Interviewer: The target is a surface-adhesin protein E-like domain-containing protein from Betaproteobacteria.

Target sequence: MKKLSFITICTTLSLLPMMSALAAWQELGYNELMSVSVDVDTLQRSGDKAQMMSMLNFKKPGENQQTKAPVSSIIGLNEFNCSNATYRPIEFKEFGGKNGGGKLVSTNPTPDSPYEPVPQNSWQAGVFNVACRNK

Starting nanobody, numbered sequentially along the chain: QLQLVESGGGLVQAGGSLRLSCTASGSYGRIGWFRQGPGKEREFVAYIYAFGDQIYYADSVKGRFTISRDNAKNTLYLQMNSLKSEDTAVYYCAARPPVYYSLEHVWGKGTRVTVSS

Modelled complex:
């Protein structure tokens, strides 16, 4: 009787993708100039405040005012006050390609931004409605 | 490069009025006023969009303050009536450039308003 039993325990090396850093973007709306998307998995709430990542994609590239580099998307963290419909940017990054692709053009921390009203019929209103839903 | 210069601050008695001015040296997408009182965070006062169709006021100033502009002079005004001691602050003109994606204000240096009783 032959016993050929040395173990080929193939460690299933988890070839599951490295924990994906890719955001699960949900598009909220668009107009002739841009679209707005959110990553609802980034939503954080504390009291009357809500933070969530959003992405703007431009139909036509803009440009960074200092470097003149083209900008086709912006990914940012905004904080909303759900009790009075105000917001402020916390940080945003400008990208040369759409969907956060291409060259990273700038990183802009804005920790001292004051709150301002969420404008009607705006991309900020779309993000606010998701971030502040059921509050 | 957009620059903002405020003027018109000063000392006024409670119940009095002041008019602030802000002259812009370029184009903007929205422009308005923020203020910072003693020991407080900077807070929103009033905004106007460059295309003129949306005006916003903080609840604390509604009915007392009026924002307006003179496009020929590229100048923003804040008419402040029925002033209260709580209105004492440094008032800042603030604008966002005309590009949609700019999330940062350009700030003026501020003008001080003191309301005495």
């Amino acid at each position: 009787m032959k016993k050929l039993s040395f173990i080929t325990i193939c460690t299933t090396l988890s070839l599951l993708p490295m924990m994906s850093a890719l955001a699960a973007w949900q598009e909220l709306g668009y107009n002739e100039l841009m679209s707005v998307s959110v990553d609802v998995d980034t939503l954080q709430r504390s009291g009357d405040k809500a933070q969530m990542m959003s992405m703007l994609n431009f139909k036509k590239p803009g440009e960074n005012q200092q470097t003149k580099a083209p900008v086709s998307s912006i990914i940012g963290l905004n904080e909303f006050n759900c009790s009075n419909a105000t917001y402020r940017p916390i940080e945003f990054k400008e990208f040369g390609g759409k969907n956060g692709g291409g060259k990273l053009v700038s990183t802009n921390p804005t920790p001292d931004s004051p709150y301002e009203p969420v404008p009607q019929n705006s991309w900020q209103a779309g993000v606010f409605n998701v971030a502040c839903r059921n509050k | 490069q957009l620059q903002l210069v405020e003027s018109g601050g000063g000392l006024v008695q409670a119940g009095g009025s002041l008019r602030l001015s802000c002259t812009a040296s370029g184009s903007y997408g929205r422009i308005g006023w923020f203020r910072q009182g003693p020991g407080k965070e900077r807070e929103f006062v009033a905004y106007i969009y460059a295309f003129g169709d949306q005006i916003y006021y903080a609840d604390s100033v509604k009915g007392r303050f009026t924002i307006s502009r003179d496009n020929a002079k590229n100048t923003l005004y804040l008419q402040m009536n029925s002033l209260k001691s709580e209105d004492t602050a440094v008032y800042y003109c603030a604008a966002r450039p005309p590009v949609y994606y700019s999330l940062e204000h350009v700030w003026g240096k501020g003008t001080r308003v003191t309301v005495s009783s």

Designer: All the structures and outcomes here are computed predictions, and none has been measured in an experiment.

Interviewer: Is it correct to say that mutating the binder's tyrosine 101 to phenylalanine improves on the starting design?

Designer: Tyr101 lies against target Phe58, Gly62, Glu63 and Ile74, and hydrogen-bonds to the Glu63 backbone. The mutant is predicted to underperform. Phenylalanine keeps only Phe58 and Gly62, suggesting that the hydroxyl helps seat the ring.

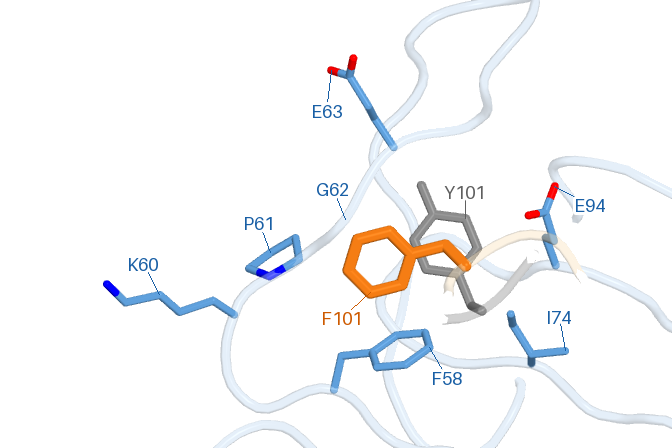
Tyrosine 101 to phenylalanine, with the old side chain gray, the new one orange, and target residues including Phe58, Gly62 and Glu63 blue. Dashes in these pictures mark polar contacts in a single prediction; the description keeps to bonds found in a majority of the models.

Interviewer: Does tyrosine 101 to arginine help or hurt?

Designer: It replaces the same ring and hydroxyl, and is predicted to hurt badly. No reliable bound arrangement emerges, so I can only infer that a flexible, charged chain suits this largely nonpolar patch poorly.

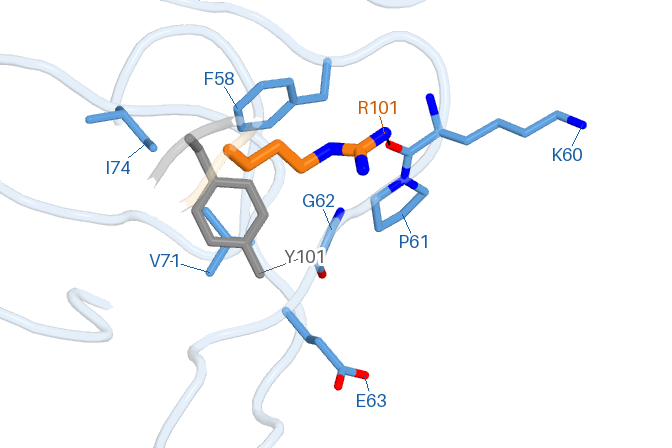
Tyrosine 101 to arginine, with target Phe58, Gly62, Glu63 and Ile74.

Interviewer: Does glutamate 104 to threonine impair binding?

Designer: Glu104 only grazes target Phe92 and Thr110. Predicted binding improves, so this mutant becomes the incumbent, the design that mutations are added to and judged against. Threonine settles against Phe92, and binder Tyr100 gains contact with target Met34. A small, uncharged side chain is probably a better neighbour for Phe92 than a carboxylate.

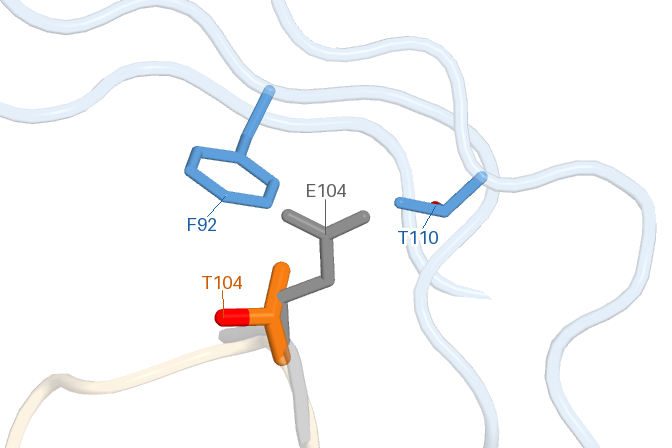
Glutamate 104 to threonine, with target Phe92 and Thr110.

Interviewer: Suppose tyrosine 47 to glutamate and tyrosine 101 to asparagine come together. Is binding predicted to drop?

Designer: Tyr47 rests on target Glu116, while Tyr101 holds target Phe58, Gly62, Ile74 and the Glu63 backbone. Yes, it is predicted to drop steeply, with no dependable model of the complex. Glu47 might repel Glu116, but this pair alone cannot apportion the blame.

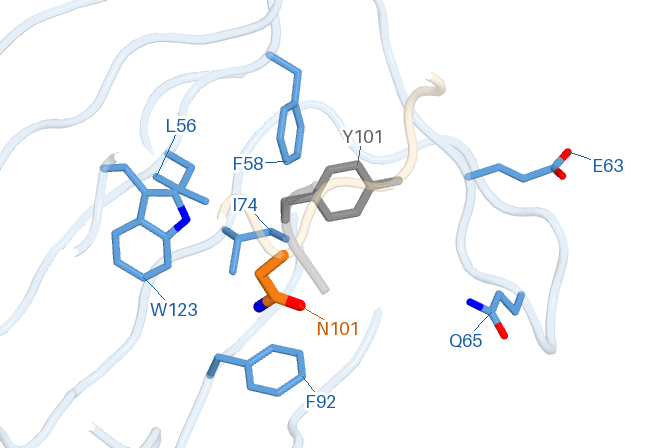
Tyrosine 101 to asparagine in the double mutant, with target Phe58, Glu63 and Ile74.

Interviewer: Does tyrosine 101 to asparagine alone enhance binding?

Designer: With those same Tyr101 contacts at stake, it reduces predicted binding. Asparagine finds no lasting contact, probably being too short and polar, and binder Tyr100 loses target Met34. The setback is smaller than the pair's, which suggests that Glu47 adds harm of its own.

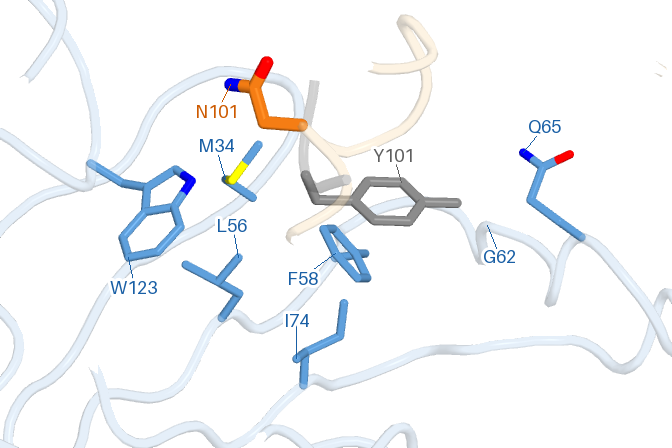
Tyrosine 101 to asparagine, with target Met34, Phe58, Gly62 and Ile74.

Interviewer: Does tyrosine 100 to glycine undermine what the incumbent does well?

Designer: Tyr100 covers target Leu33, Met34 and Phe58. Yes, the mutant is predicted to fare worse. Glycine merely brushes target Phe58 and Ile74, and binder Tyr101 loses Ile74 and its bond to target Glu63. The ring at 100 probably both buries nonpolar surface and steadies its neighbour.

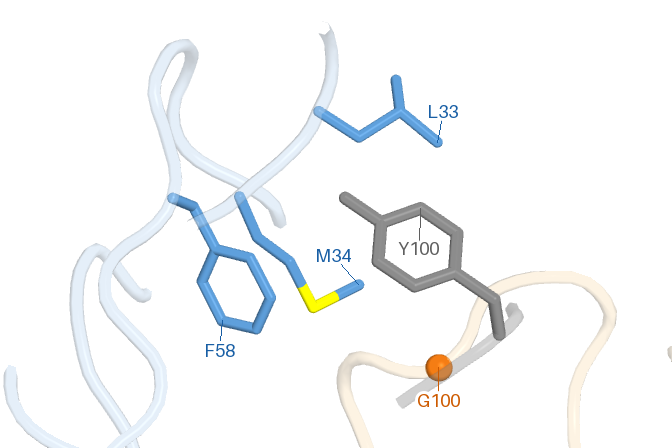
Tyrosine 100 to glycine, with target Leu33, Met34 and Phe58.

Interviewer: Is it fair to say that valine 99 to serine outperforms the incumbent?

Designer: Val99 makes only glancing contact with target Gln65. No, predicted performance is on par, so valine stays. Serine has no stable partner on the target, but there seems to be little to lose.

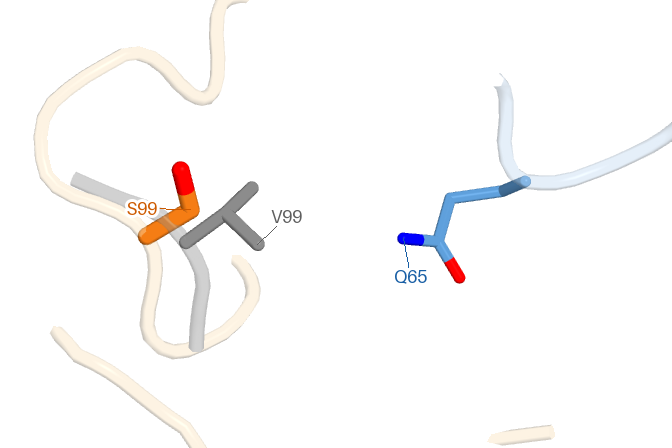
Valine 99 to serine, with target Gln65.

Interviewer: Does arginine 96 to lysine help or hurt?

Designer: Arg96 forms a salt bridge with target Glu116. The mutation is predicted to help, and it is carried forward. Lysine keeps the bridge, and binder Gln54 gains a hydrogen bond to the backbone of target Gln120. Perhaps the smaller charged group lets the binder sit better along this target loop.

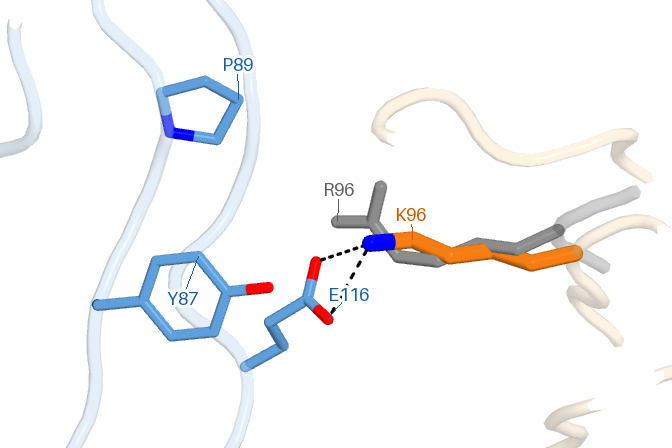
Arginine 96 to lysine, with target Tyr87, Pro89 and Glu116.

Interviewer: Does tyrosine 56 to glutamine impair binding?

Designer: Tyr56 leans on target Pro117 and hydrogen-bonds to the backbone of target Gln120. No, predicted binding is left intact, and the incumbent stands. Glutamine keeps Pro117, but both it and binder Gln54 lack the bond to Gln120. In possible compensation, binder Tyr47 meets target Glu116 and binder Lys96 bonds to target Tyr87.

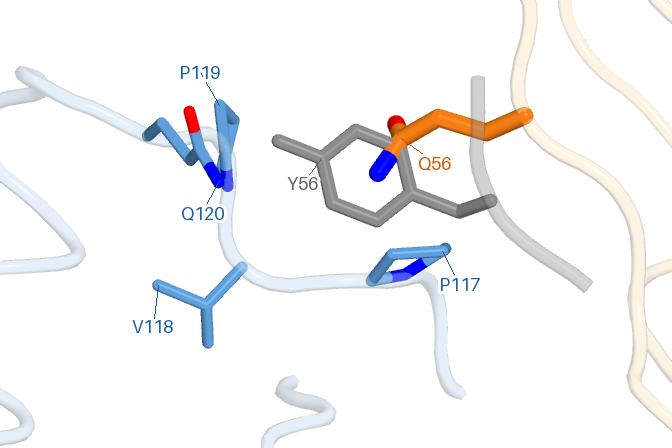
Tyrosine 56 to glutamine, with target Pro117, Pro119 and Gln120.

Interviewer: Assume tyrosine 56 to valine is paired with tyrosine 101 to arginine. Is binding expected to drop?

Designer: The tyrosines reach separate target patches, Pro117 and Gln120 for the first, and Phe58, Gly62, Glu63 and Ile74 for the second. Yes, a large drop is predicted. Valine keeps Pro117 and arginine keeps Phe58 and Gly62, but both backbone bonds go, as do those from binder Gln54 and Tyr100. New bonds from binder Arg30 and Lys96 to target Tyr87 don't make up for it. Arginine's earlier showing makes it the likelier culprit, though valine's effect isn't isolated.

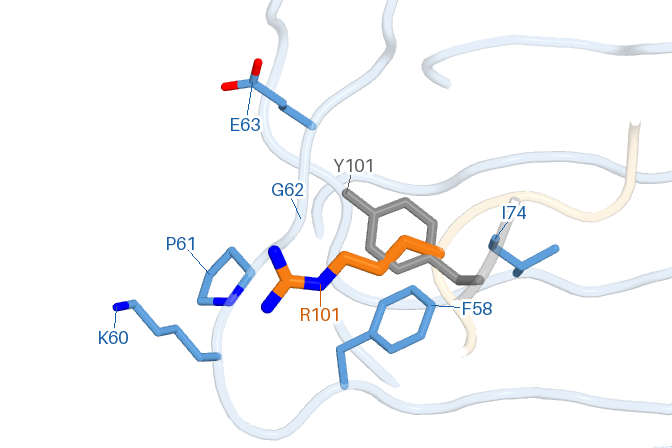
Tyrosine 101 to arginine in the double mutant, with target Phe58, Gly62 and Glu63.

Interviewer: Does tyrosine 49 to histidine enhance binding?

Designer: Tyr49 sits against target Pro119. No, modelled binding is unaltered, so tyrosine remains. Histidine makes the same contact, and either flat ring apparently serves against the proline.

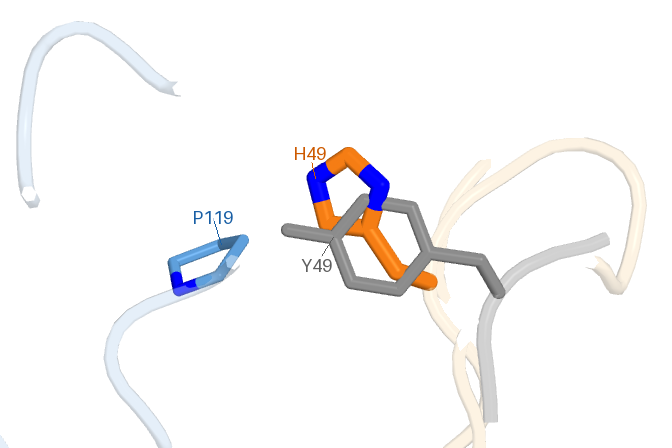
Tyrosine 49 to histidine, with target Pro119.

Interviewer: Does tyrosine 101 to isoleucine undermine the incumbent?

Designer: Tyr101 still spans target Phe58, Gly62 and Ile74 and bonds to Glu63. Yes, severely, according to the prediction. Isoleucine retains only Phe58 and Gly62. Binder Tyr47 also loses target Pro117, and binder Tyr100 its bond to the backbone of target Leu33. Branching close to the main chain may distort the binder's loop.

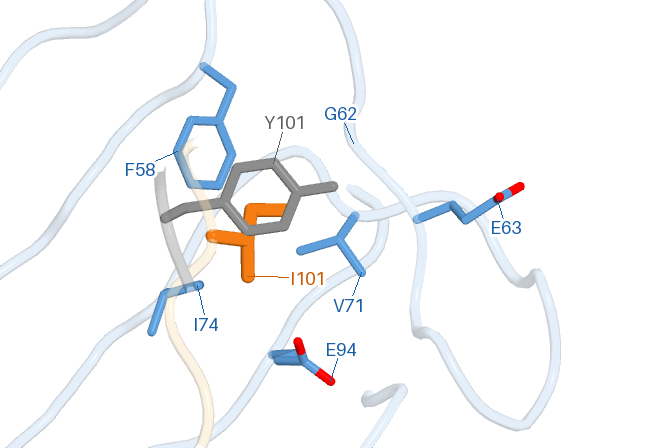
Tyrosine 101 to isoleucine, with target Phe58, Gly62, Val71 and Ile74.

Interviewer: Is it correct that phenylalanine 51 to isoleucine, together with serine 102 to alanine, outperforms the incumbent?

Designer: Phe51 has no persistent target contact, and Ser102 just skims target Gln65. Correct, the pair is predicted to do better, and both are kept. Neither new residue steadily touches the target, so the contacts don't explain the gain, and neither mutation can be credited alone.

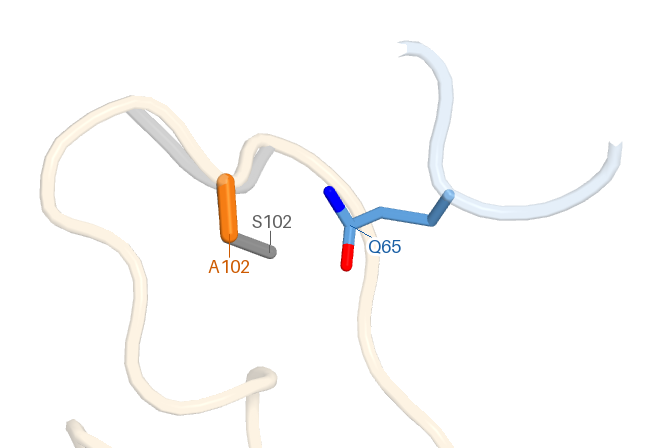
Serine 102 to alanine in the double mutant, with target Gln65.

Interviewer: Does tyrosine 101 to alanine help or hurt?

Designer: The tyrosine has the same target partners as before, Phe58, Gly62, Glu63 and Ile74. Alanine is predicted to hurt. It reaches only Phe58, and binder Tyr100 loses its bond to target Leu33, although binder Arg30 gains one to target Tyr87. A methyl group probably leaves too much of the patch uncovered.

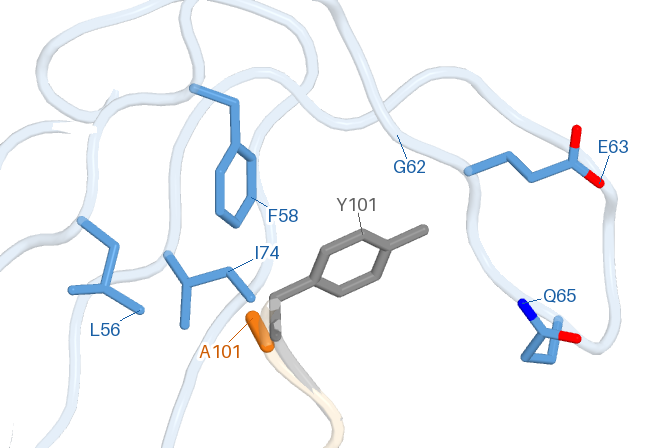
Tyrosine 101 to alanine, with target Phe58, Gly62, Glu63 and Ile74.

Interviewer: Does tyrosine 100 to phenylalanine impair binding?

Designer: Tyr100 nestles against target Leu33, Met34 and Phe58 and bonds to the Leu33 backbone. No, computed binding holds level, and the incumbent stays. Phenylalanine loses the bond but keeps the packing, so the ring seems to matter more than the hydroxyl here.

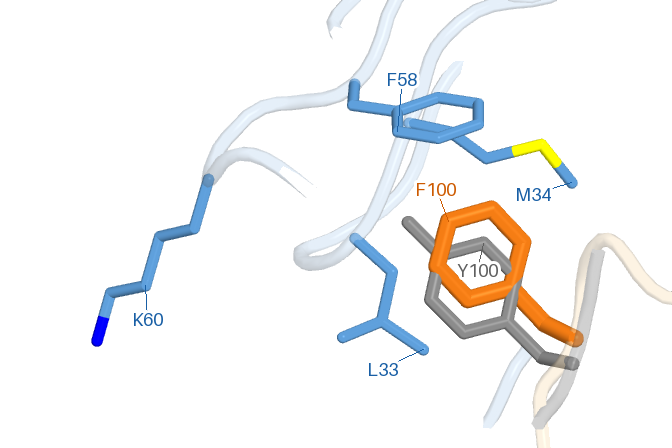
Tyrosine 100 to phenylalanine, with target Leu33, Met34 and Phe58.

Interviewer: If tyrosine 101 to leucine is introduced, is binding predicted to drop?

Designer: It replaces the ring on target Phe58, Gly62 and Ile74, along with the bond to Glu63. Yes, a drop is predicted. Leucine touches all of those and target Val71, but makes no hydrogen bond. Binder Tyr100 loses its bond to target Leu33, and binder Leu103 leaves target Trp123. Broad nonpolar contact apparently cannot replace tyrosine's shape and hydroxyl.

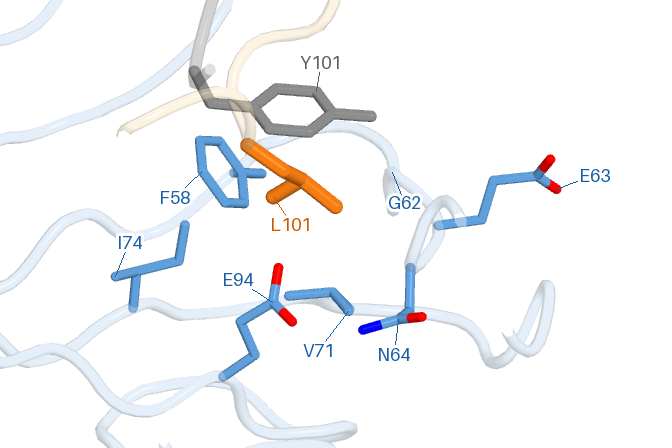
Tyrosine 101 to leucine, with target Phe58, Glu63, Val71 and Ile74.

Interviewer: Does arginine 30 to aspartate enhance binding?

Designer: In the incumbent, Arg30 only lightly touches target Tyr87, Glu116 and Gln124. Yes, predicted binding is enhanced, and the mutation is kept. Aspartate has no steady target contact, but binder Tyr49 now hydrogen-bonds to target Glu116 and the Pro117 backbone, and rests on that proline. The benefit looks indirect, perhaps because removing the long arginine lets Tyr49 move in.

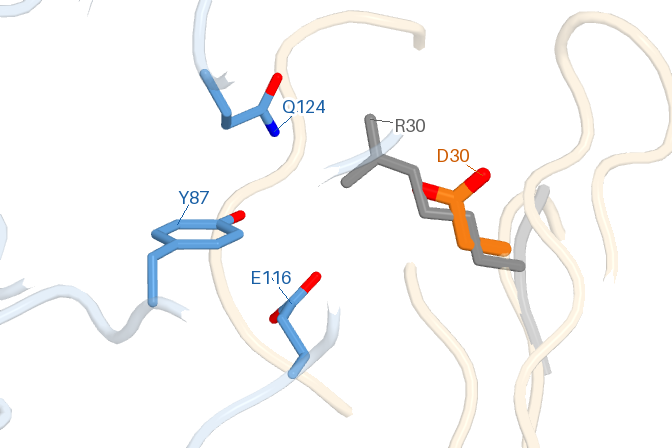
Arginine 30 to aspartate, with target Tyr87, Glu116 and Gln124.

Interviewer: With binder Asp30 in place, does tyrosine 100 to phenylalanine undermine the incumbent?

Designer: Tyr100 still covers target Leu33, Met34 and Phe58, with its bond to Leu33. No, the mutant is predicted to keep pace, though it isn't adopted. Again the packing survives without the bond, supporting the idea that this hydroxyl is dispensable.

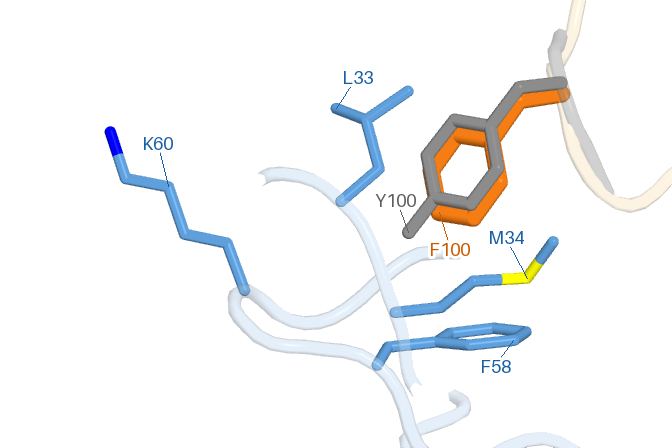
Tyrosine 100 to phenylalanine, with target Leu33, Met34, Phe58 and Lys60.

Interviewer: Which design comes out best overall?

Designer: The one combining arginine 30 to aspartate, phenylalanine 51 to isoleucine, arginine 96 to lysine, serine 102 to alanine and glutamate 104 to threonine. It is predicted to be far better than the start, and its interface is modelled with confidence.

Its sequence: QLQLVESGGGLVQAGGSLRLSCTASGSYGDIGWFRQGPGKEREFVAYIYAIGDQIYYADSVKGRFTISRDNAKNTLYLQMNSLKSEDTAVYYCAAKPPVYYALTHVWGKGTRVTVSS

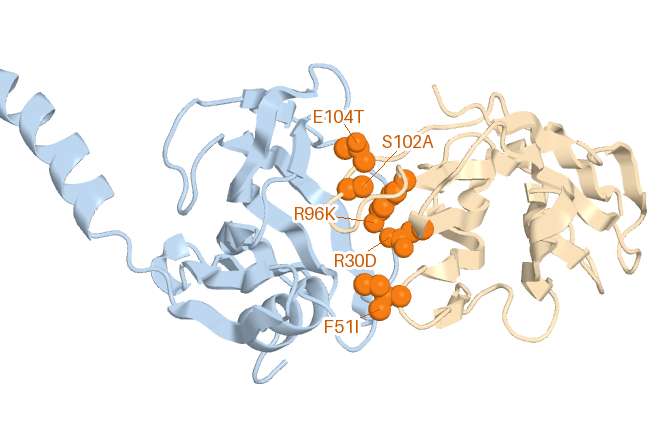
The whole final complex, with the target pale blue, the binder pale orange, and side chains that differ from the start as orange spheres.

Interviewer: What does this target want from a binder?

Designer: The predictions favor tyrosine at binder position 101, with its ring on target Phe58 and Gly62 and a hydrogen bond to the Glu63 backbone. At 100 they favor an aromatic ring, with or without a hydroxyl, over target Leu33, Met34 and Phe58. Binder Leu103 covers target Ile74, Phe92 and Trp123, and threonine suits the neighbouring position 104.

Along the target loop from Pro114 to Gln120, they favor lysine at 96 to pair with Glu116. Binder Phe34, Phe44, Tyr47, Tyr49, Tyr56 and Trp107 lie against the loop's prolines, while binder Gln54 and Tyr56 bond to the Gln120 backbone. Histidine at 49 and glutamine at 56 are tolerated, at least with Arg30 present. Binder positions 34, 44, 54, 103 and 107 are never varied, so their roles rest on contacts alone. Away from direct contact, aspartate at 30 and the pairing of Ile51 with Ala102 are preferred.

The predictions argue against replacing Tyr101, even with phenylalanine, against glycine at 100, and against glutamate at 104 or, less certainly, at 47.